# Binder mutations against a UPF0033 domain-containing protein

The target is the UPF0033 domain-containing protein from Coriobacteriia, and the binder is an 82-residue minibinder.

Target sequence: MIEVDARGLSCPEPVMMAMQAVKTHSGQSVRVLVSTAIARDNVVAMARRKKKTAAVEQVGDDFAIVIE

Starting binder sequence: SIDPELLNPRQRRDYDDSVRIIKMMLRLIRSGELEDLIVGLRIVKRNHSREARRIFVELMREALERAGERRALRIFEEIFGQ

Predicted complex (target, then binder):
């Protein structure tokens, strides 16, 4: 599983980091950490556009999105 | 062009963020990843405040012109300009 910590970053950086990780690590699960609901929603939408699943979990005040 | 020494703290944060975002976008352009570039640009248009977007647009246009990326510049103008 590839971890991407994008907490504290402004849109669209979290999505761009997630896209790069998914492309670079094809065939592996990617777990993305973000600190805002807007970033969460953008990462989920990106994953769905790429025909992948996106499982969201709350991590304290942050969000983790597991893309498979 | 924007002089970062004349910016207030909020504008300077937007400036520094834009510099990072533009560097990532230039890598996408150089690798031919234009679909991913469009995703990022549309998120900026949708989610940036008016002032943050203004700073991004000015810096990105300058960067694309300086890099000679004509195709990417047309895509950018289609999204942000008329």
């Amino acid at each position: 599983m590839i971890e991407v910590d994008a907490r504290g970053l402004s849109c669209p950086e979290p999505v761009m980091m997630a896209m790069q990780a998914v492309k670079t690590h094809s065939g592996q699960s990617v777990r993305v950490l973000v600190s805002t609901a807007i970033a969460r929603d953008n990462v989920v939408a990106m994953a769905r556009r790429k025909k992948k699943t996106a499982a969201v979990e709350q991590v304290g005040d942050d969000f983790a999105i597991v893309i498979e | 062009s924007i002089d970062p020494e004349l910016l207030n703290p909020r504008q300077r944060r937007d400036y520094d963020d834009s510099v990072r975002i533009i560097k990532m976008m230039l890598r996408l352009i150089r690798s031919g990843e234009l679909e991913d570039l469009i995703v990022g640009l549309r998120i900026v248009k949708r989610n940036h405040s008016r002032e943050a977007r203004r700073i991004f647009v000015e810096l990105m246009r300058e960067a694309l012109e300086r890099a000679g990326e004509r195709r990417a510049l047309r895509i950018f103008e289609e999204i942000f300009g008329q």

All structures and all statements about binding in this report come from computation, and none has been tested by experiment.

## Helix 1 and helix 2 around Pro12 to Met16

The first round made the mutation L28Q. Leu28 sits on helix 1 of the binder, where it made only slight contact with the target's Met16. The predicted affinity conferred by L28Q roughly equalled that of the running best, which was kept. Gln28 touched Met16 and Met19 just as lightly. A side chain with so little contact probably had little to lose when it became polar.

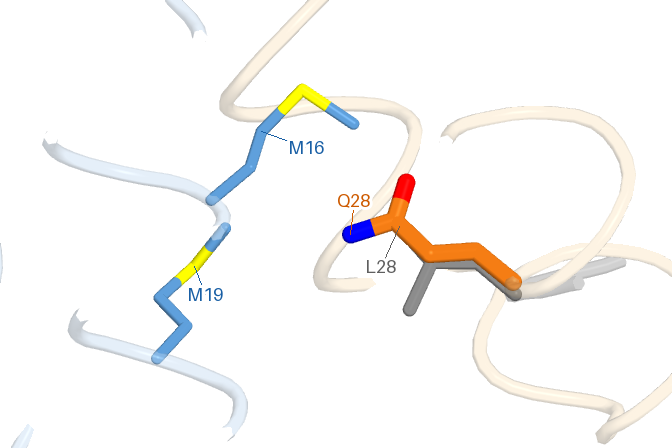
L28Q, with the old side chain in gray, the new one in orange and the target's Met16 and Met19 in blue. Throughout, dashed lines are the polar contacts of just the one model drawn; the text counts only contacts that most of the models share.

The next round paired R20K on helix 1 with R46T on helix 2. Arg20 formed a salt bridge, a pairing of opposite charges, with the target's Glu13, while Arg46 hydrogen-bonded to the target's Asn42. With R20K and R46T, the modelled hold of the binder on the target loosened greatly, and the running best was kept. Lys20 made only slight contact with Glu13, and Thr46 had no steady contact. The binder's Asn47 also gave up its hydrogen bond to Asn42 and lay against Cys11 instead. The lost polar contacts probably contributed, but the two mutations cannot be separated.

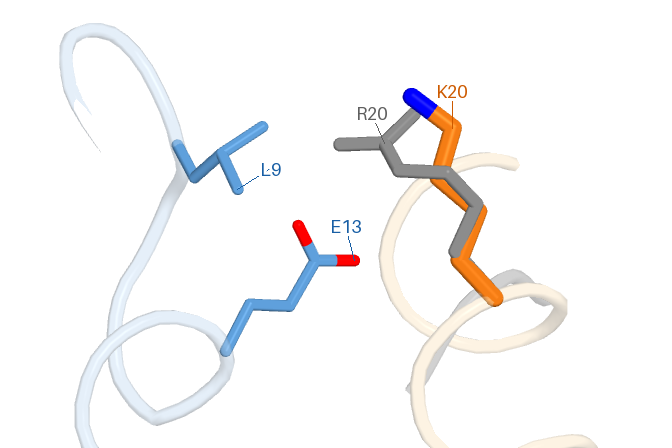
R20K beside the target's Leu9 and Glu13.

Two neighbors on helix 2 then changed together, I43V and N47M. Ile43 lay against the target's Pro12, Val15 and Asn42, and Asn47 hydrogen-bonded to Asn42. For the I43V and N47M variant, the predicted binding affinity declined sharply, so the running best stayed in place. Val43 kept Pro12 and Asn42 and gained Cys11, but lost Val15. Met47 touched Cys11 without the hydrogen bond, which a methionine side chain is poorly suited to replace. Either change may have done the harm.

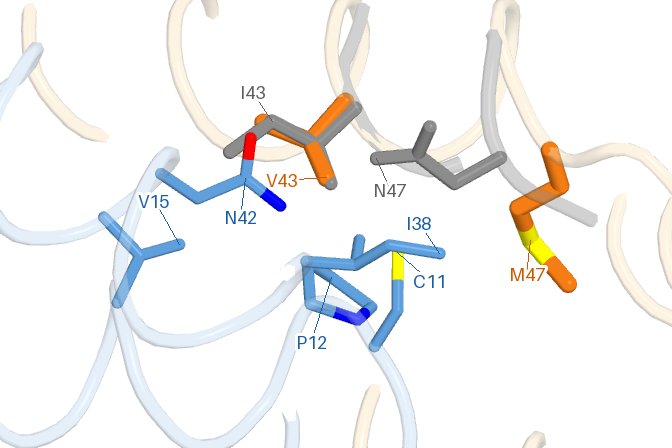
I43V and N47M, with the target's Cys11, Pro12, Val15, Ile38 and Asn42.

## Helix 1 facing Glu13 and Met16

M25Y came next, alone. Met25, on helix 1, rested against the target's Met16. The predicted affinity conferred by M25Y trailed that of the running best by a wide margin, and the mutation was dropped. Tyr25 touched both Pro12 and Met16, so it gained a contact of its own, but the neighboring Ile21 lost its contact with Glu13. The bulkier, stiffer aromatic ring may have disturbed the fit around it.

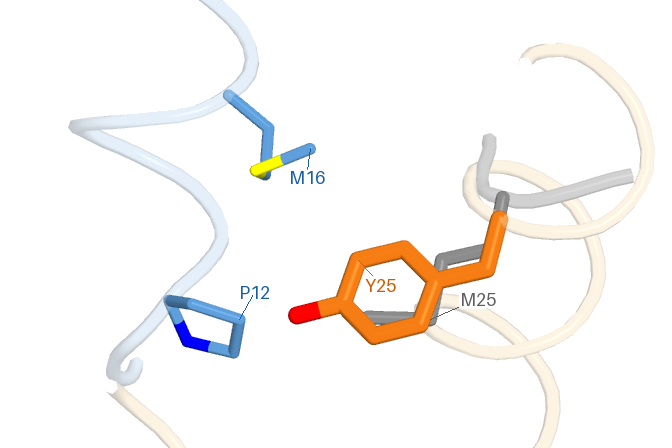
M25Y beside the target's Pro12 and Met16.

R20Y returned to the arginine that formed the salt bridge with the target's Glu13, this time as a single mutation. With R20Y, the modelled hold of the binder on the target loosened greatly, and the running best was unchanged. Tyr20 could not be placed with confidence, so its contacts cannot be described. What is certain is that tyrosine lacks arginine's positive charge, and losing that partner for Glu13 is a likely part of the cause.

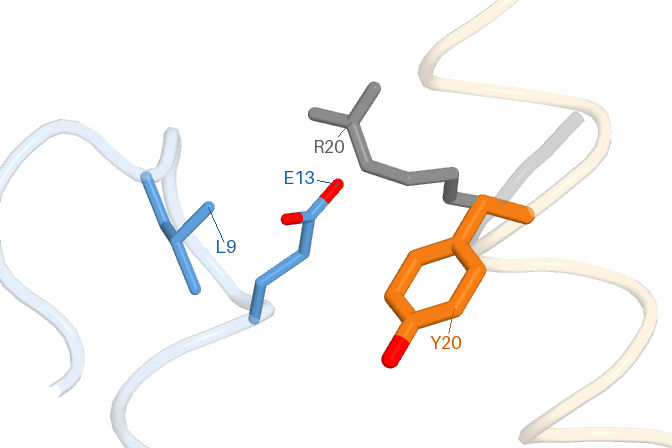
R20Y beside the target's Leu9 and Glu13.

M24K changed a helix 1 residue one turn along from Arg20. Met24 lay against the target's Glu13 and Met16. For the M24K variant, the predicted binding affinity improved plainly, and it became the running best. Lys24 kept the contact with Met16 and formed a salt bridge with Glu13. A positive charge probably suits this acidic residue better than a neutral side chain does.

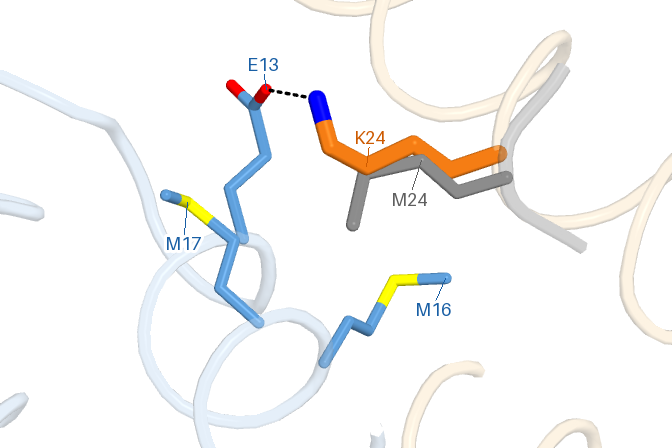
M24K beside the target's Glu13, Met16 and Met17.

## The middle of helix 2 and the loop before it

I43Q, made on the design carrying Lys24, again replaced the isoleucine that touched the target's Pro12, Val15 and Asn42. The predicted affinity conferred by I43Q fell far below that of the running best, which was retained. Gln43 touched Cys11, Pro12 and Asn42 but no longer Val15, the same contact that went missing with Val43. Contacts made by the binder's Asp17, Arg20 and Val39 were lost as well. Weaker coverage of the nonpolar surface around Val15 is one plausible reason.

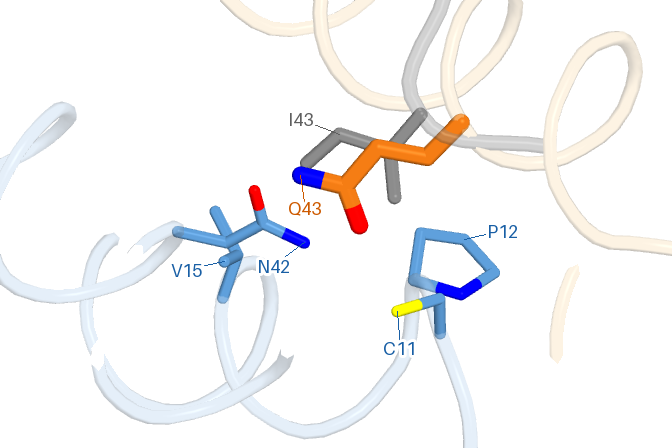
I43Q with the target's Cys11, Pro12, Val15 and Asn42.

E33R reversed the charge of a residue in the loop between helices 1 and 2. Glu33 lay against the target's Lys23 and formed a salt bridge with it. With E33R, the modelled hold of the binder was about unchanged, and the mutation was not carried forward. Arg33 sat near Lys23 with a like charge, and the binder's Asp36 lost its own salt bridge to that lysine. Arg33 did, however, hydrogen-bond to the target's Gln20, which may have offset the poorer charge match.

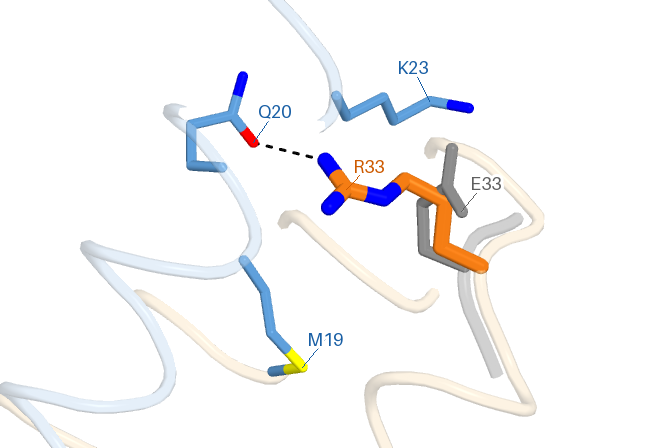
E33R with the target's Met19, Gln20 and Lys23.

## Helix 1 and Glu13 again

Two helix 1 mutations followed together, D17E and K24W. Asp17 hydrogen-bonded to the target's Ser10, while Lys24 held its salt bridge with Glu13 and its contact with Met16. For the D17E and K24W variant, the predicted binding affinity declined plainly, and the running best was kept. Glu17 preserved the hydrogen bond to Ser10. Trp24 covered more of the target, touching Glu13, Met16, Met17 and Gln20 and hydrogen-bonding to Glu13, but Arg20 and Ile21 lost their packing against Glu13. Tryptophan carries no charge to pair with Glu13, which may explain part of the decline, though the mutations were not tested apart.

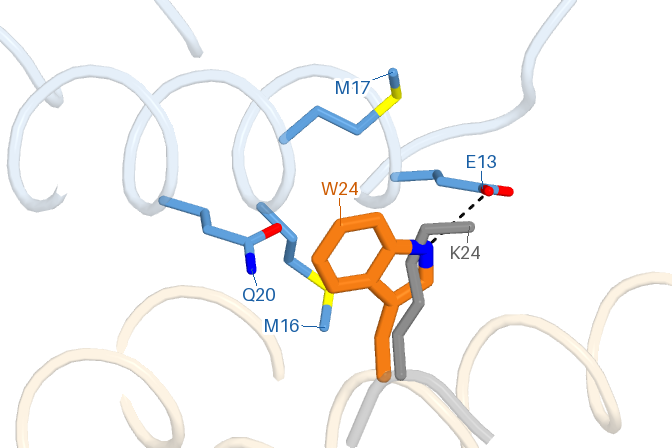
K24W with the target's Glu13, Met16, Met17 and Gln20.

R20N, a single mutation, replaced the arginine that both packed against the target's Glu13 and formed a salt bridge with it. The predicted affinity conferred by R20N plainly trailed that of the running best, so Arg20 stayed. Asn20 made only slight contact with Glu13. Lys24 moved into closer contact with Glu13, yet that did not make up the difference. Asparagine is shorter than arginine and uncharged, so it probably could not replace the salt bridge.

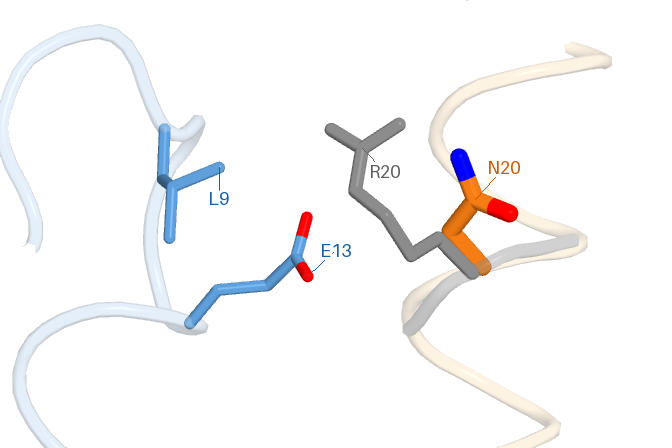
R20N beside the target's Leu9 and Glu13.

K24L tested the newer lysine by itself, removing the side chain that paired with Glu13 and lay against Met16. With K24L, the modelled hold of the binder loosened greatly, and Lys24 was kept. Leu24 still touched both Glu13 and Met16. Since those contacts survived, the missing positive charge is the likeliest reason for the loss.

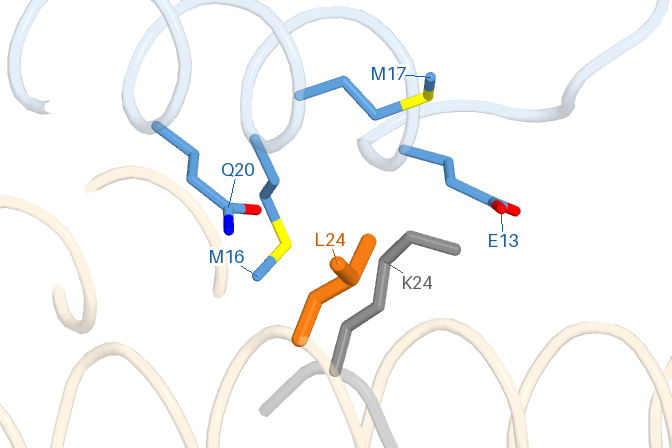
K24L with the target's Glu13, Met16, Met17 and Gln20.

## Helix 2 from Asp36 to Asn47

I43E and N47F were made together on helix 2. Ile43 touched the target's Pro12, Val15 and Asn42, and Asn47 lay against Ile38 while hydrogen-bonding to Asn42. For the I43E and N47F variant, the predicted binding affinity held about steady, and the running best was not replaced. Glu43 kept all three of the isoleucine's contacts and added a hydrogen bond to Asn42. Phe47 lost the asparagine's hydrogen bond but packed on Cys11, Ile38 and Asn42. The binder's Asp17 lost its bond to Ser10. Gains and losses may have balanced, with Glu43 taking over the polar contact to Asn42.

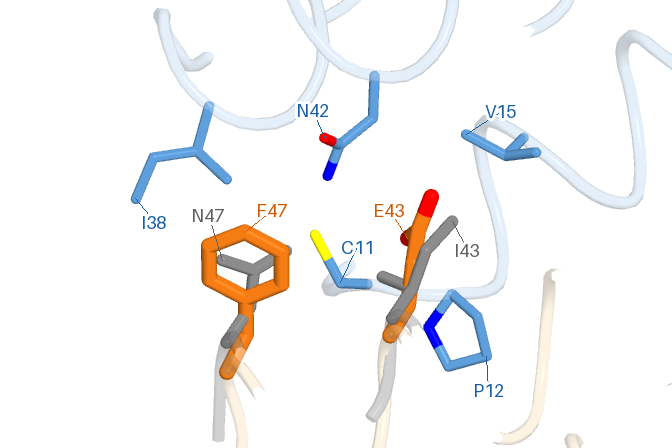
I43E and N47F with the target's Cys11, Pro12, Val15, Ile38 and Asn42.

The next pair joined K24I on helix 1 with D36E near the start of helix 2. Lys24 served Glu13 and Met16 as before, and Asp36 lay against the target's Met19 while forming salt bridges with Lys23 and Lys50. The predicted affinity conferred by K24I and D36E was far below that of the running best, and neither was kept. Ile24 retained contact with Glu13 and Met16 but not the salt bridge. Glu36 touched only Met19, losing both lysines despite keeping its negative charge. Lost charge pairing at both sites is the likely cause, in shares that cannot be assigned.

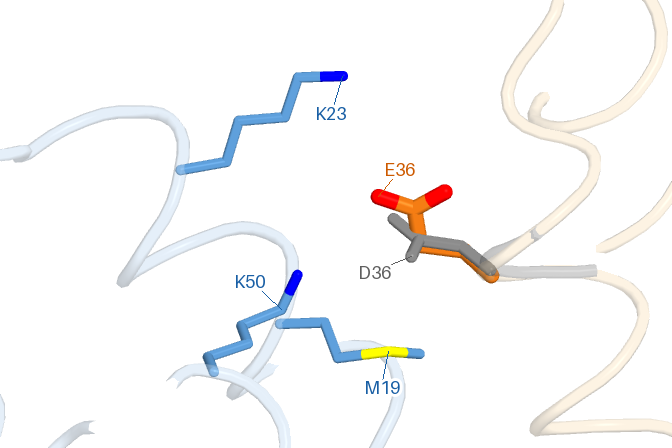
D36E with the target's Met19, Lys23 and Lys50.

V39E placed an acid on helix 2 where Val39 had lain against the target's Met19. With V39E, the modelled hold of the binder on the target tightened plainly, and the variant became the running best. Glu39 still touched Met19, reached Met46 and Arg49, formed a salt bridge with Arg49 and hydrogen-bonded to the backbone of Met46. The binder's Glu35 and Asp36 also formed salt bridges with Arg49. Negative charge probably suits this basic part of the target.

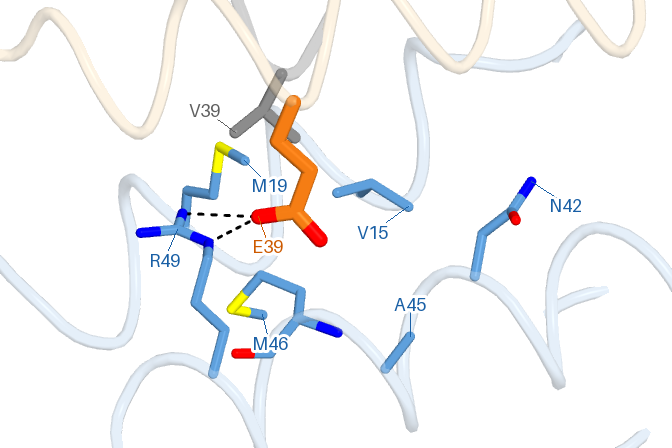
V39E with the target's Val15, Met19, Asn42, Ala45, Met46 and Arg49.

## The loop after helix 2, and its surroundings

H48Q and E58T were tried together. His48, in the loop after helix 2, hydrogen-bonded to the backbone of the target's Cys11, while Glu58, on helix 3, had no steady contact with the target. For the H48Q and E58T variant, the predicted binding affinity improved plainly, and both mutations were carried forward. Gln48 kept the hydrogen bond and also lay against Cys11, as Ile43 now did. Thr58 still made no steady contact. The closer fit around Cys11 may have helped, but the pair was never split, so neither mutation can be credited.

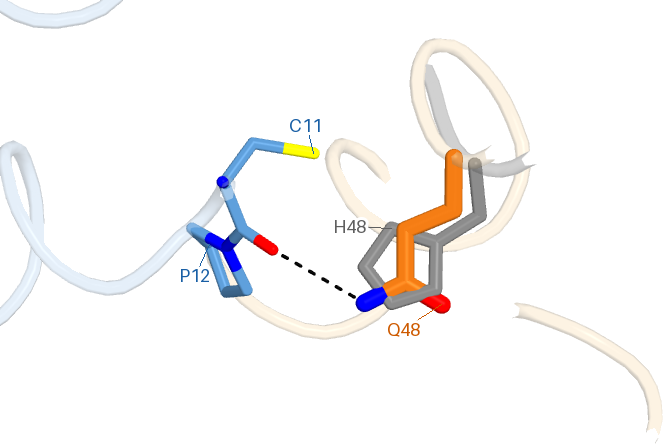
H48Q beside the target's Cys11 and Pro12.

E39D shortened the acid that contacted the target's Met19, Met46 and Arg49. The predicted affinity conferred by E39D plainly trailed that of the running best, and Glu39 was kept. Asp39 held its salt bridge with Arg49 and its contact with Met19 but lost Met46, including the hydrogen bond to its backbone. Glu35 and Asp36 also lost their salt bridges with Arg49. Aspartate has the same charge but less reach, which probably accounts for the decline.

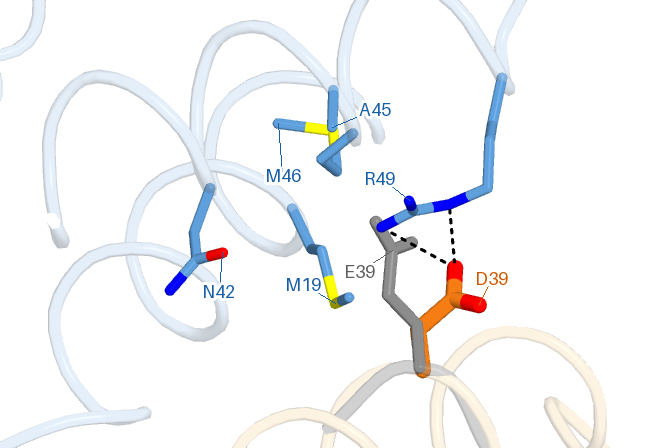
E39D with the target's Met19, Asn42, Ala45, Met46 and Arg49.

I21N on helix 1 was joined with Q48R in the loop. Ile21 lay against the target's Pro12 and Glu13, and Gln48 against Cys11, with a hydrogen bond to its backbone. With I21N and Q48R, the modelled hold of the binder loosened plainly, and the running best stood. Arg48 kept both of the glutamine's contacts. Asn21 stayed on Pro12 and hydrogen-bonded to Glu13, but Arg20 no longer packed against Glu13. Replacing a nonpolar side chain with a polar one beside Pro12 may have cost something, though the pairing leaves this uncertain.

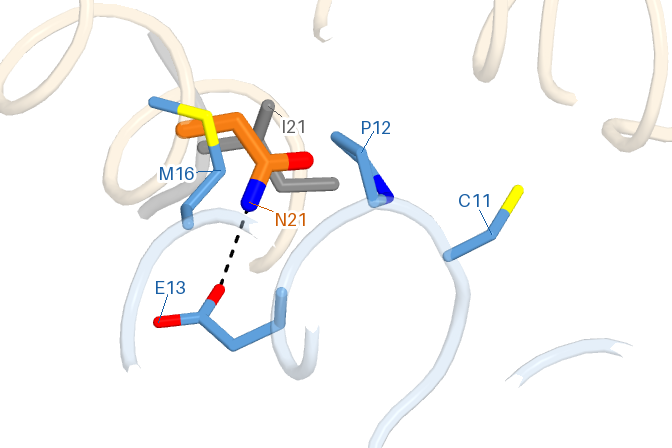
I21N with the target's Cys11, Pro12, Glu13 and Met16.

R20I and I21K changed two adjacent residues on helix 1. Arg20 packed against the target's Glu13 and formed a salt bridge with it, and Ile21 touched Pro12 and Glu13. For the R20I and I21K variant, the predicted binding affinity declined sharply, and the running best was kept. Neither new side chain could be placed with confidence, so the contacts do not explain the result. The swap does remove the positive charge at position 20, which may matter, but the two effects cannot be told apart.

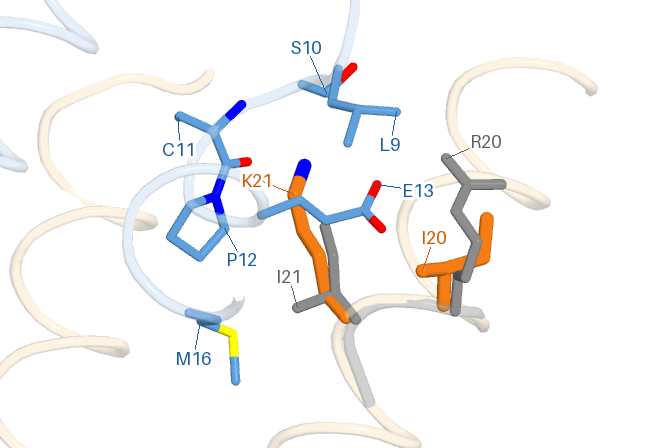
R20I and I21K, laid onto the earlier design's pose, with the target's Leu9, Ser10, Cys11, Pro12, Glu13 and Met16.

After the last round, the overall best was the design carrying M24K, V39E, H48Q and E58T. Its predicted affinity was far better than that of the starting design.

Final binder sequence: SIDPELLNPRQRRDYDDSVRIIKKMLRLIRSGELEDLIEGLRIVKRNQSREARRIFVTLMREALERAGERRALRIFEEIFGQ

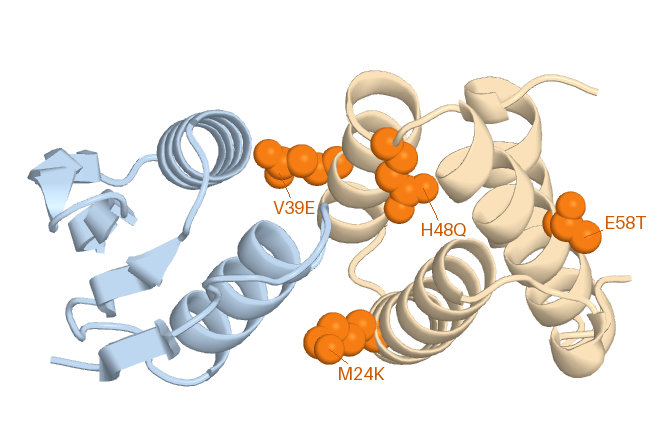
The whole final complex, with the target in pale blue, the binder in pale orange and the side chains that differ from the start as orange spheres.

## What this target wants from a binder

The predictions favor positive charge on helix 1 facing the target's Glu13. Arg20 was better than tyrosine or asparagine when each was tried alone, and Lys24 was better than methionine or leucine. Extra contact area without charge did not make up for it in the variants tried. Between these charges, Met25 is favored over tyrosine, and a nonpolar Ile21 seems to suit Pro12, although position 21 was only changed in company.

On helix 2 the predictions favor acids facing the target's basic residues. Glu39 has the right length for Arg49 and Met46, where valine and aspartate both fell short. Asp36 appears well matched to the lysines and Arg49, but its replacement was never tested alone.

Position 43 should keep its hold on Pro12 and Val15. Isoleucine does this, and both variants that lost Val15 fared much worse. Glutamate was tolerated there only alongside N47F. Near Asn42, a polar partner seems worth keeping, and Gln48 is a reasonable choice beside Cys11, with its own share of the gain unproven.

Positions 28 and 33 look more forgiving, since a polar residue at one and a reversed charge at the other changed little. What to avoid, on these predictions, is a neutral side chain opposite Glu13, a shortened acid near Arg49, and any swap at position 43 that gives up Val15.